Client: The target is the COQ9 C-terminal domain-containing protein from Alphaproteobacteria.

Target sequence: MQDIKVKDDILLATLPNVVFDGWTDAVIESGAIEAGFDASMAVRAFPDGVNDILAHFADYINRRMATELVDQDLSEKGIGHRLEIAMRVRLAIEAPYREAVRKAMSYYAMPQHAPQGVQVVWKAVDEMWWGCGDDAVDFNYYTKRASLAAVYSATMVYWLNDDSENQEETILFYRRRLIDVVNAVKTRKKIFSKLEDVFCKLGGRQMANGLIKR

Starting minibinder sequence: QLELEEELSDSLVDIAFELGEVESSPDGDPAYAAFLEARLDRHIAAFQAAVDGELTEEAFNATMRS

In silico complex, binder last:
């Protein structure tokens, strides 16, 4: 496999051209040449073309966020505050590339590409939780990621048209959507708990959790 | 009022996280879980009032102390 630095160099050379040319195999080839490689490096670094460079773009953002979160002093902050800092950091990193992100989101809106889009969102959210110090794999693991994935996705769509200073309107939107999802999860847990009680009274098997399957 | 939303959002998420941990623990105290759930309900209500521009400073302070 190609070195991560080679992929980063090609990605960064490609991003300015995406605004005009869109995400295409041709734009990747141009990026490889501009980064100082021959054209064949585009295919060697990104064998699945646009799918691979978009996955790498997401990986690049995640690595940048992880580094910046280490530099933040999060040790004395609650989880809600840590998550908001992570969201702000991601938006600041993505801001120079907003048009490229818009085109990436359009790419993932196509049904044949949507599964990769889900994986990209899931990895972003997983990195946010990991950066906030949550590395536990328990039955809450999937609920936390799924809940934040919904908020993150809506926040990114809102962000595409936010011209406010320091993305403050997007952060306000994020808070309100986060609370909406917390309330929805709480309601769903109540319903599931009542169903488990009924099963126990009828001698049925006890359901532990396991709302989200692998 | 945006500052109230921020503080309530942070507190609300912390309470929800702790409630989840108590509910998932085999040793979790059901009375403590019920306490956290009631507290979460109050914080959600206060947050919505702040969004609607209806949260008084007195109500905010009472919520954060509870």
């Amino acid at each position: 496999m190609q070195d991560i630095k080679v992929k980063d160099d090609i990605l960064l050379a490609t991003l300015p051209n995406v605004v005009f040319d869109g995400w295409t195999d041709a734009v990747i080839e141009s990026g490889a040449i501009e980064a100082g490689f021959d054209a064949s490096m585009a295919v060697r670094a990104f064998p699945d073309g646009v799918n691979d460079i978009l996955a790498h773009f997401a990986d690049y953002i995640n690595r940048r966020m992880a580094t910046e979160l280490v530099d933040q002093d999060l040790s004395e902050k609650g989880i809600g505050h840590r998550l908001e800092i992570a969201m702000r950091v991601r938006l600041a990193i993505e801001a120079p590339y907003r048009e490229a992100v818009r085109k990436a989101m359009s790419y993932y809106a196509m049904p044949q590409h949507a599964p990769q889009g889900v994986q990209v969102v899931w990895k972003a959210v997983d990195e946010m939780w990991w950066g906030c110090g949550d590395d536990a794999v328990d039955f809450n693991y999937y609920t936390k990621r799924a809940s934040l994935a919904a908020v993150y996705s809506a926040t990114m769509v809102y962000w595409l048209n936010d011209d406010s200073e320091n993305q403050e309107e997007t952060i306000l939107f994020y808070r309100r959507r986060l609370i909406d999802v917390v309330n929805a999860v709480k309601t769903r847990k109540k319903i599931f708990s009542k169903l488990e009680d009924v099963f126990c009274k009828l001698g049925g098997r006890q359901m532990a959790n396991g709302l989200i399957k692998r | 009022q945006l500052e109230l939303e921020e503080e309530l959002s942070d507190s609300l998420v912390d309470i929800a996280f702790e409630l989840g941990e108590v509910e998932s623990s085999p040793d979790g105290d059901p009375a403590y879980a019920a306490f956290l759930e009631a507290r979460l309900d109050r914080h959600i209500a206060a947050f919505q009032a702040a969004v609607d521009g209806e949260l008084t400073e007195e109500a905010f302070n009472a919520t954060m102390r509870s």

Consultant: The structures and binding changes here are computational predictions, not observations.

Client: Could S9A boost the binder's predicted affinity for the target?

Consultant: No, it is predicted to reduce binding. S9, in the binder's first helix, rests against target R175. Alanine removes its hydroxyl, but the mutant has no reliable modelled pose, so the cause is uncertain.

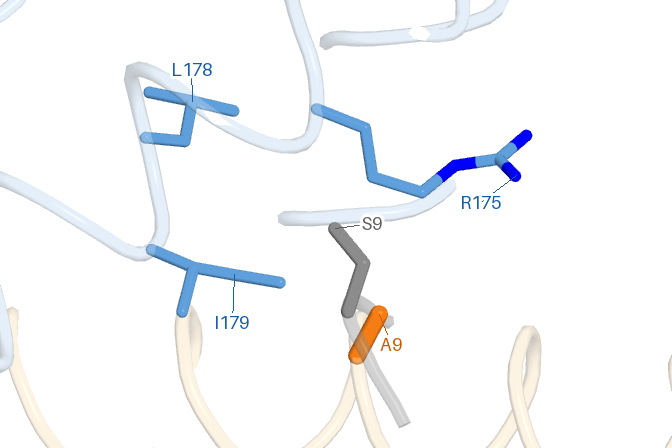
S9A beside target R175, L178 and I179, with the old side chain gray, the new one orange and target residues blue. Here and below, any dashes link polar atoms that lie close in one sampled model; only those that persist from model to model count as bonds in the text.

Client: Is E5Q bad news for binding?

Consultant: Yes, predicted binding suffers. E5, also in the first helix, forms a salt bridge with target R176. The mutant cannot be placed confidently, but glutamine is similar in size and uncharged, which suggests the charge matters.

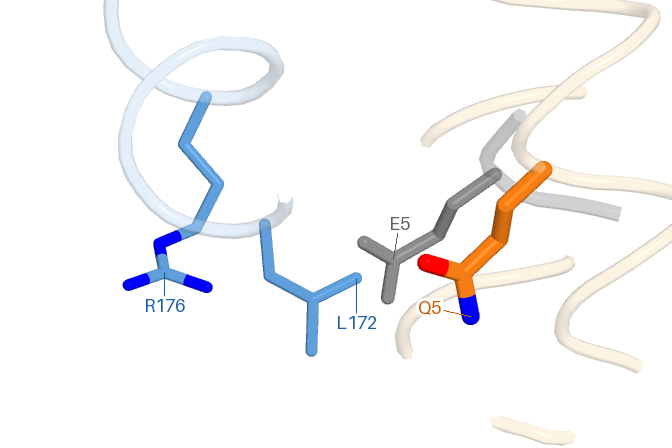
E5Q with target L172 and R176.

Client: What happens when the binder carries D10Y?

Consultant: Predicted binding improves greatly. First-helix D10 touches target H81 and hydrogen-bonds to its backbone, but sits near the like charge of target E84. Tyrosine gives up that backbone bond, lies against target G80, H81 and E84, and hydrogen-bonds to E84. Replacing repulsion with broader packing and a polar partner plausibly explains the gain. This mutant becomes the baseline.

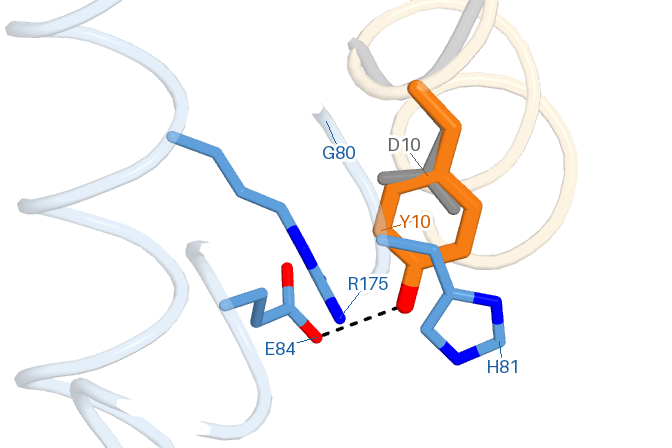
D10Y with target G80, H81, E84 and R175.

Client: For my report, what is the expected effect of E5D?

Consultant: It is expected to diminish binding sharply. Aspartate keeps the charge but is one carbon shorter, so it may struggle to reach target R176. That is an inference, since no dependable pose emerges.

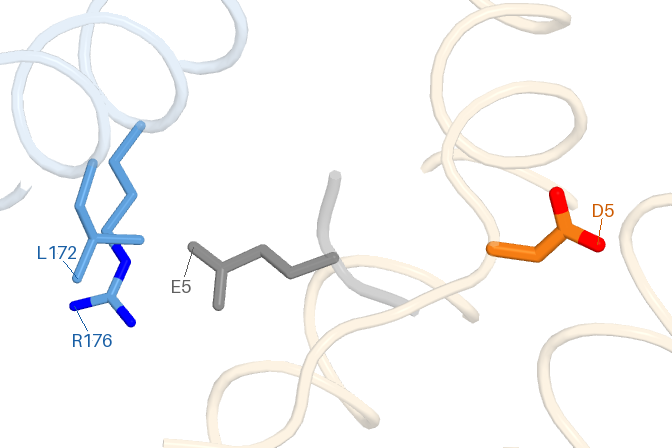
E5D laid onto the earlier design's pose, with target L172 and R176.

Client: Could Y10Q weaken the interaction?

Consultant: Yes, it is predicted to weaken it a great deal. Glutamine still touches target G80 and H81, but loses both the packing and the hydrogen bond with E84. An uncharged residue here is apparently not enough without the reach of the tyrosine ring and its hydroxyl.

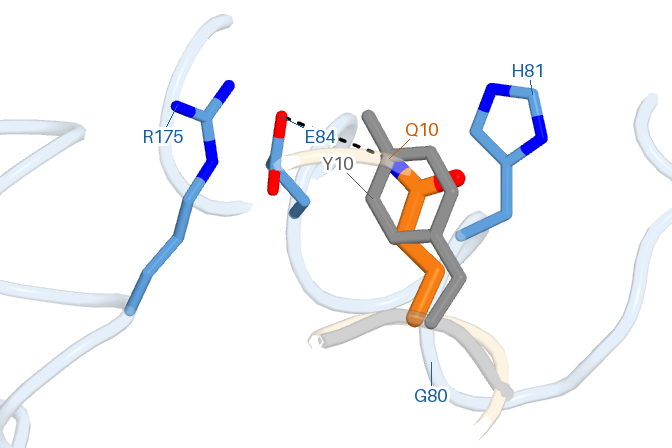
Y10Q with target G80, H81, E84 and R175.

Client: Verdict on E5Q/Y10Q?

Consultant: Strongly detrimental, by prediction. The binder gives up both the charge that pairs with target R176 and the ring that meets target E84, and its placement becomes uncertain. Each mutation is also unfavorable alone.

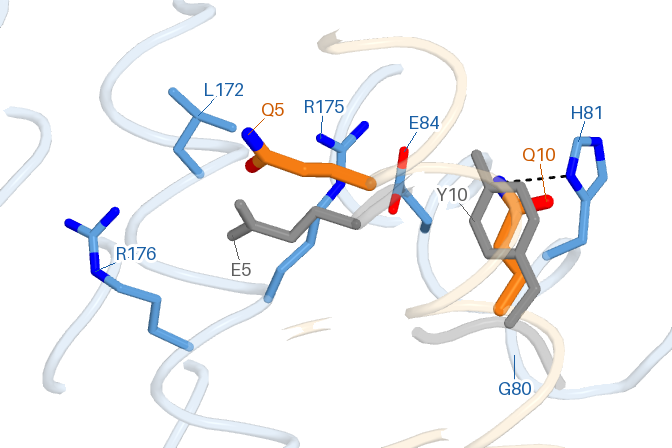
E5Q/Y10Q with target G80, H81, E84, L172, R175 and R176.

Client: Could E5T boost the computed affinity?

Consultant: No, it is expected to reduce binding substantially. The short, neutral threonine only grazes target L172 and R175, and the R176 salt bridge disappears. Elsewhere, binder F47 picks up target R175, while binder G20 loses its backbone hydrogen bond to target N140 and binder V51 leaves target R176. Position 5 seems to need both length and charge.

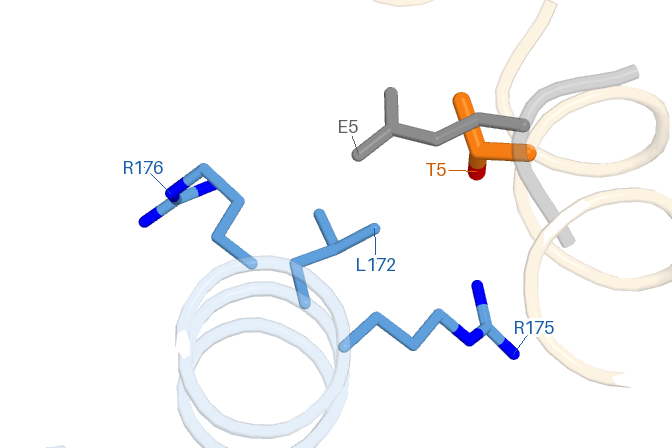
E5T with target L172, R175 and R176.

Client: Is L40Y bad news?

Consultant: No, good news: predicted binding rises. L40, in the binder's second helix, sits against target V182 and K186. Tyrosine keeps both contacts and adds a hydrogen bond to target N183, which may suit this partly polar surface better.

Other shifts could contribute. Binder S9 gains contact with target I179, and binder E37 forms a salt bridge with target K190. Against that, binder E21 nears the like charge of target D138, binder A16 leaves target V182, and binder G20 loses its bond to target N140. The baseline is now D10Y/L40Y.

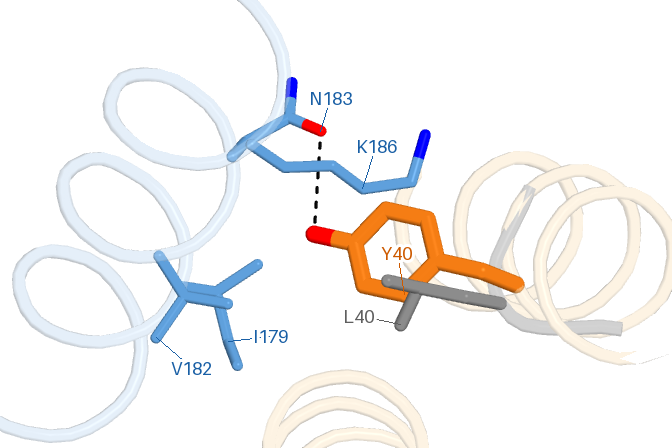
L40Y with target I179, V182, N183 and K186.

Client: What happens to binding with E6N?

Consultant: It is predicted to deteriorate severely. In the baseline, first-helix E6 leans on target R175, close to the negative target E84. Asparagine removes that repulsion, stays against R175 and hydrogen-bonds to it, although binder V51 loses target R176. These contacts do not explain so large a drop.

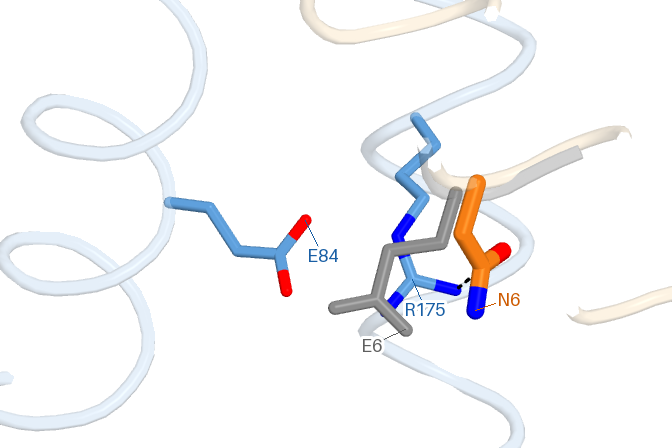
E6N with target E84 and R175.

Client: In brief, what is the expected effect of V51D?

Consultant: It is expected to diminish binding. Second-helix V51 lies against target R176. Aspartate forms a salt bridge there instead, and binder G20 regains its bond to target N140. Those gains may not repay the lost nonpolar packing and the cost of stripping water from a charge, especially as binder E5 already pairs with that arginine.

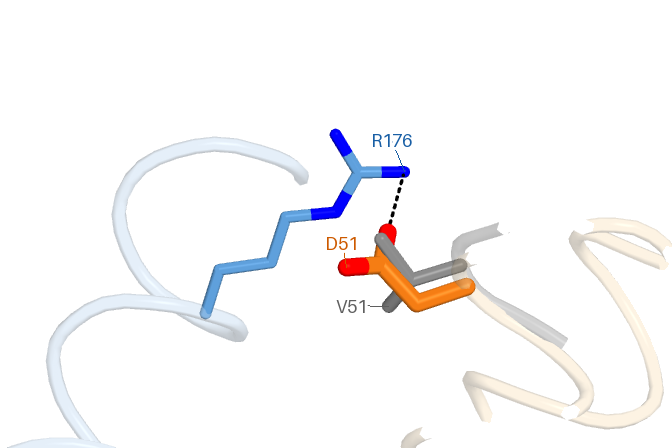
V51D with target R176.

Client: Could F17M/I44L weaken the interaction?

Consultant: Unlikely; it is predicted to strengthen it. First-helix F17 contacts target I79 and K144 in the baseline, and the flexible methionine keeps both while also reaching target W129. In the second helix, I44 only brushes target I179 and N183, whereas leucine settles against N183. Both may fit more snugly, but neither mutation appears alone, so the credit cannot be divided. Both join the baseline.

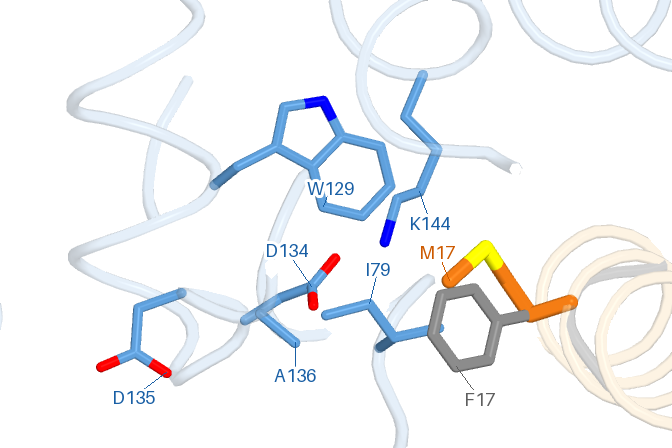
F17M with target I79, W129, K144 and nearby residues.

Client: Verdict on L2I/D14P?

Consultant: Highly detrimental in the prediction, with no trustworthy pose. In the first helix, L2 touches target L172, while D14 sits against target G78 and hydrogen-bonds to the backbone of I79 and G80. Proline cannot make those bonds and tends to disrupt helices, and isoleucine's branching could alter the fit at position 2. This mutant cannot separate the two effects.

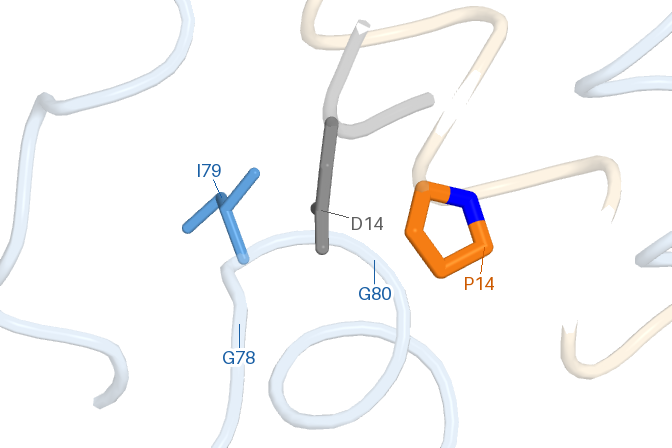
D14P with target G78, I79 and G80.

Client: Could E6K boost the modelled affinity?

Consultant: No, predicted binding stays about level. In the current baseline, binder E6 has a salt bridge with target R175 but remains near target E84. Lysine keeps the packing against R175 while shedding both the bridge and the repulsion, which may offset each other. The baseline retains E6.

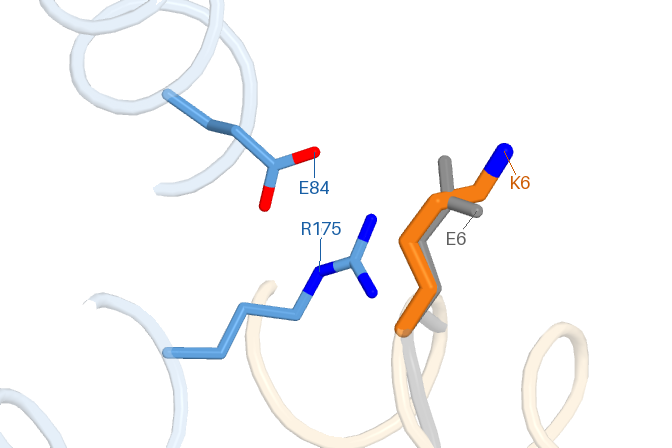
E6K with target E84 and R175.

Client: Is E6D bad news for binding?

Consultant: Yes, modelled binding suffers. Aspartate keeps the packing and salt bridge with target R175 and is no longer close to target E84, so the contacts offer no clear cause. Length may matter more than charge: glutamate and lysine fare alike, while the shorter aspartate and asparagine both lose ground.

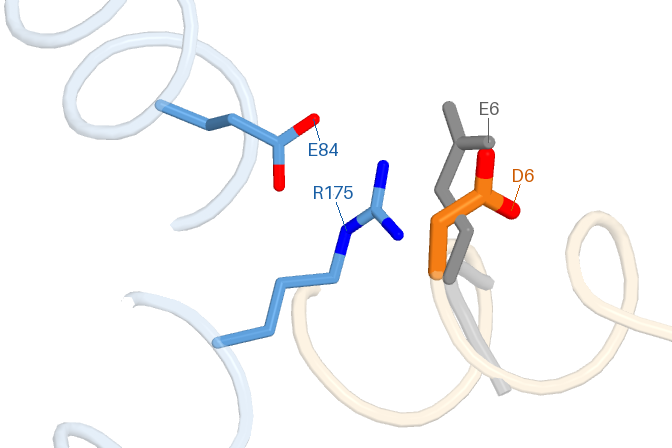
E6D with target E84 and R175.

Client: What happens when the binder carries D14P alone?

Consultant: Computed binding deteriorates drastically, so this mutation needs no help from L2I to do harm. No convincing pose emerges, but a distorted helix and lost hydrogen bonds to the target backbone at I79 and G80 are both plausible causes.

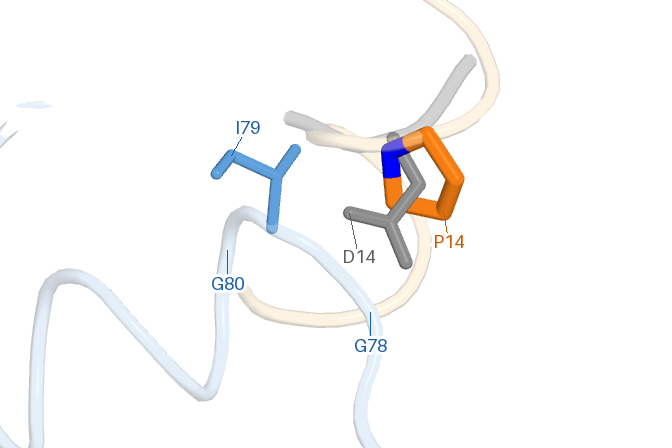
D14P laid onto the earlier design's pose, with target G78, I79 and G80.

Client: What effect should my report give for S24A?

Consultant: It is expected to have essentially no effect. Serine and alanine both touch target F139 from this first-helix position, so the hydroxyl seems dispensable. The baseline keeps S24.

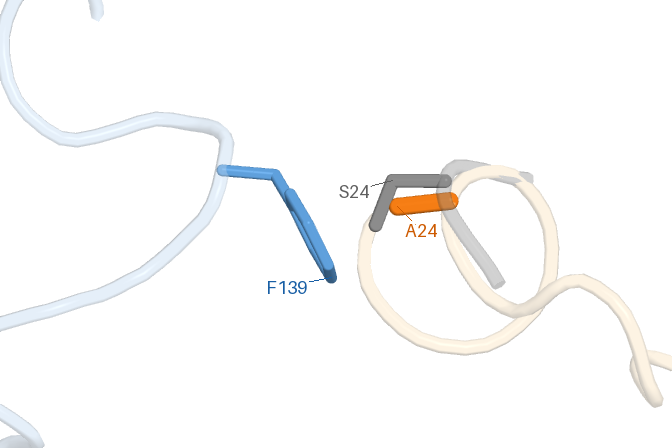
S24A with target F139.

Client: Which design comes out best overall?

Consultant: The one carrying D10Y/F17M/L40Y/I44L. It is predicted to bind far better than the start, and its interface is modelled with confidence.

Its sequence: QLELEEELSYSLVDIAMELGEVESSPDGDPAYAAFLEARYDRHLAAFQAAVDGELTEEAFNATMRS

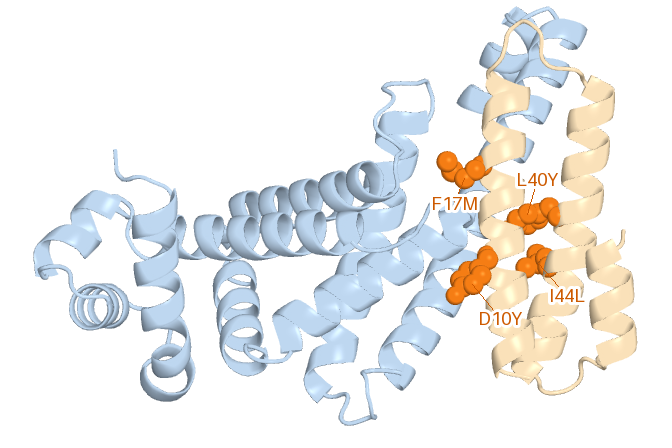
The whole final complex, with the target pale blue, the binder pale orange and side chains that differ from the start as orange spheres.

Client: What does this target want from a binder?

Consultant: On the binder's first helix, the predictions favor tyrosine at 10 to cover target G80, H81 and E84, glutamate at 5 to reach target R176, and aspartate at 14 to meet the target backbone. Position 6 seems to want a long side chain of either charge, position 9 prefers serine to alanine, and position 24 accepts both.

On the second helix, they favor tyrosine at 40, combining packing with a hydrogen bond to target N183, and valine over aspartate at 51. Leucine at 44 is favored jointly with methionine at 17 on the first helix.

They argue against shortening or neutralizing binder E5, shortening E6, putting aspartate or glutamine at 10, or placing proline at 14. An added salt bridge or hydrogen bond does not by itself ensure better predicted binding.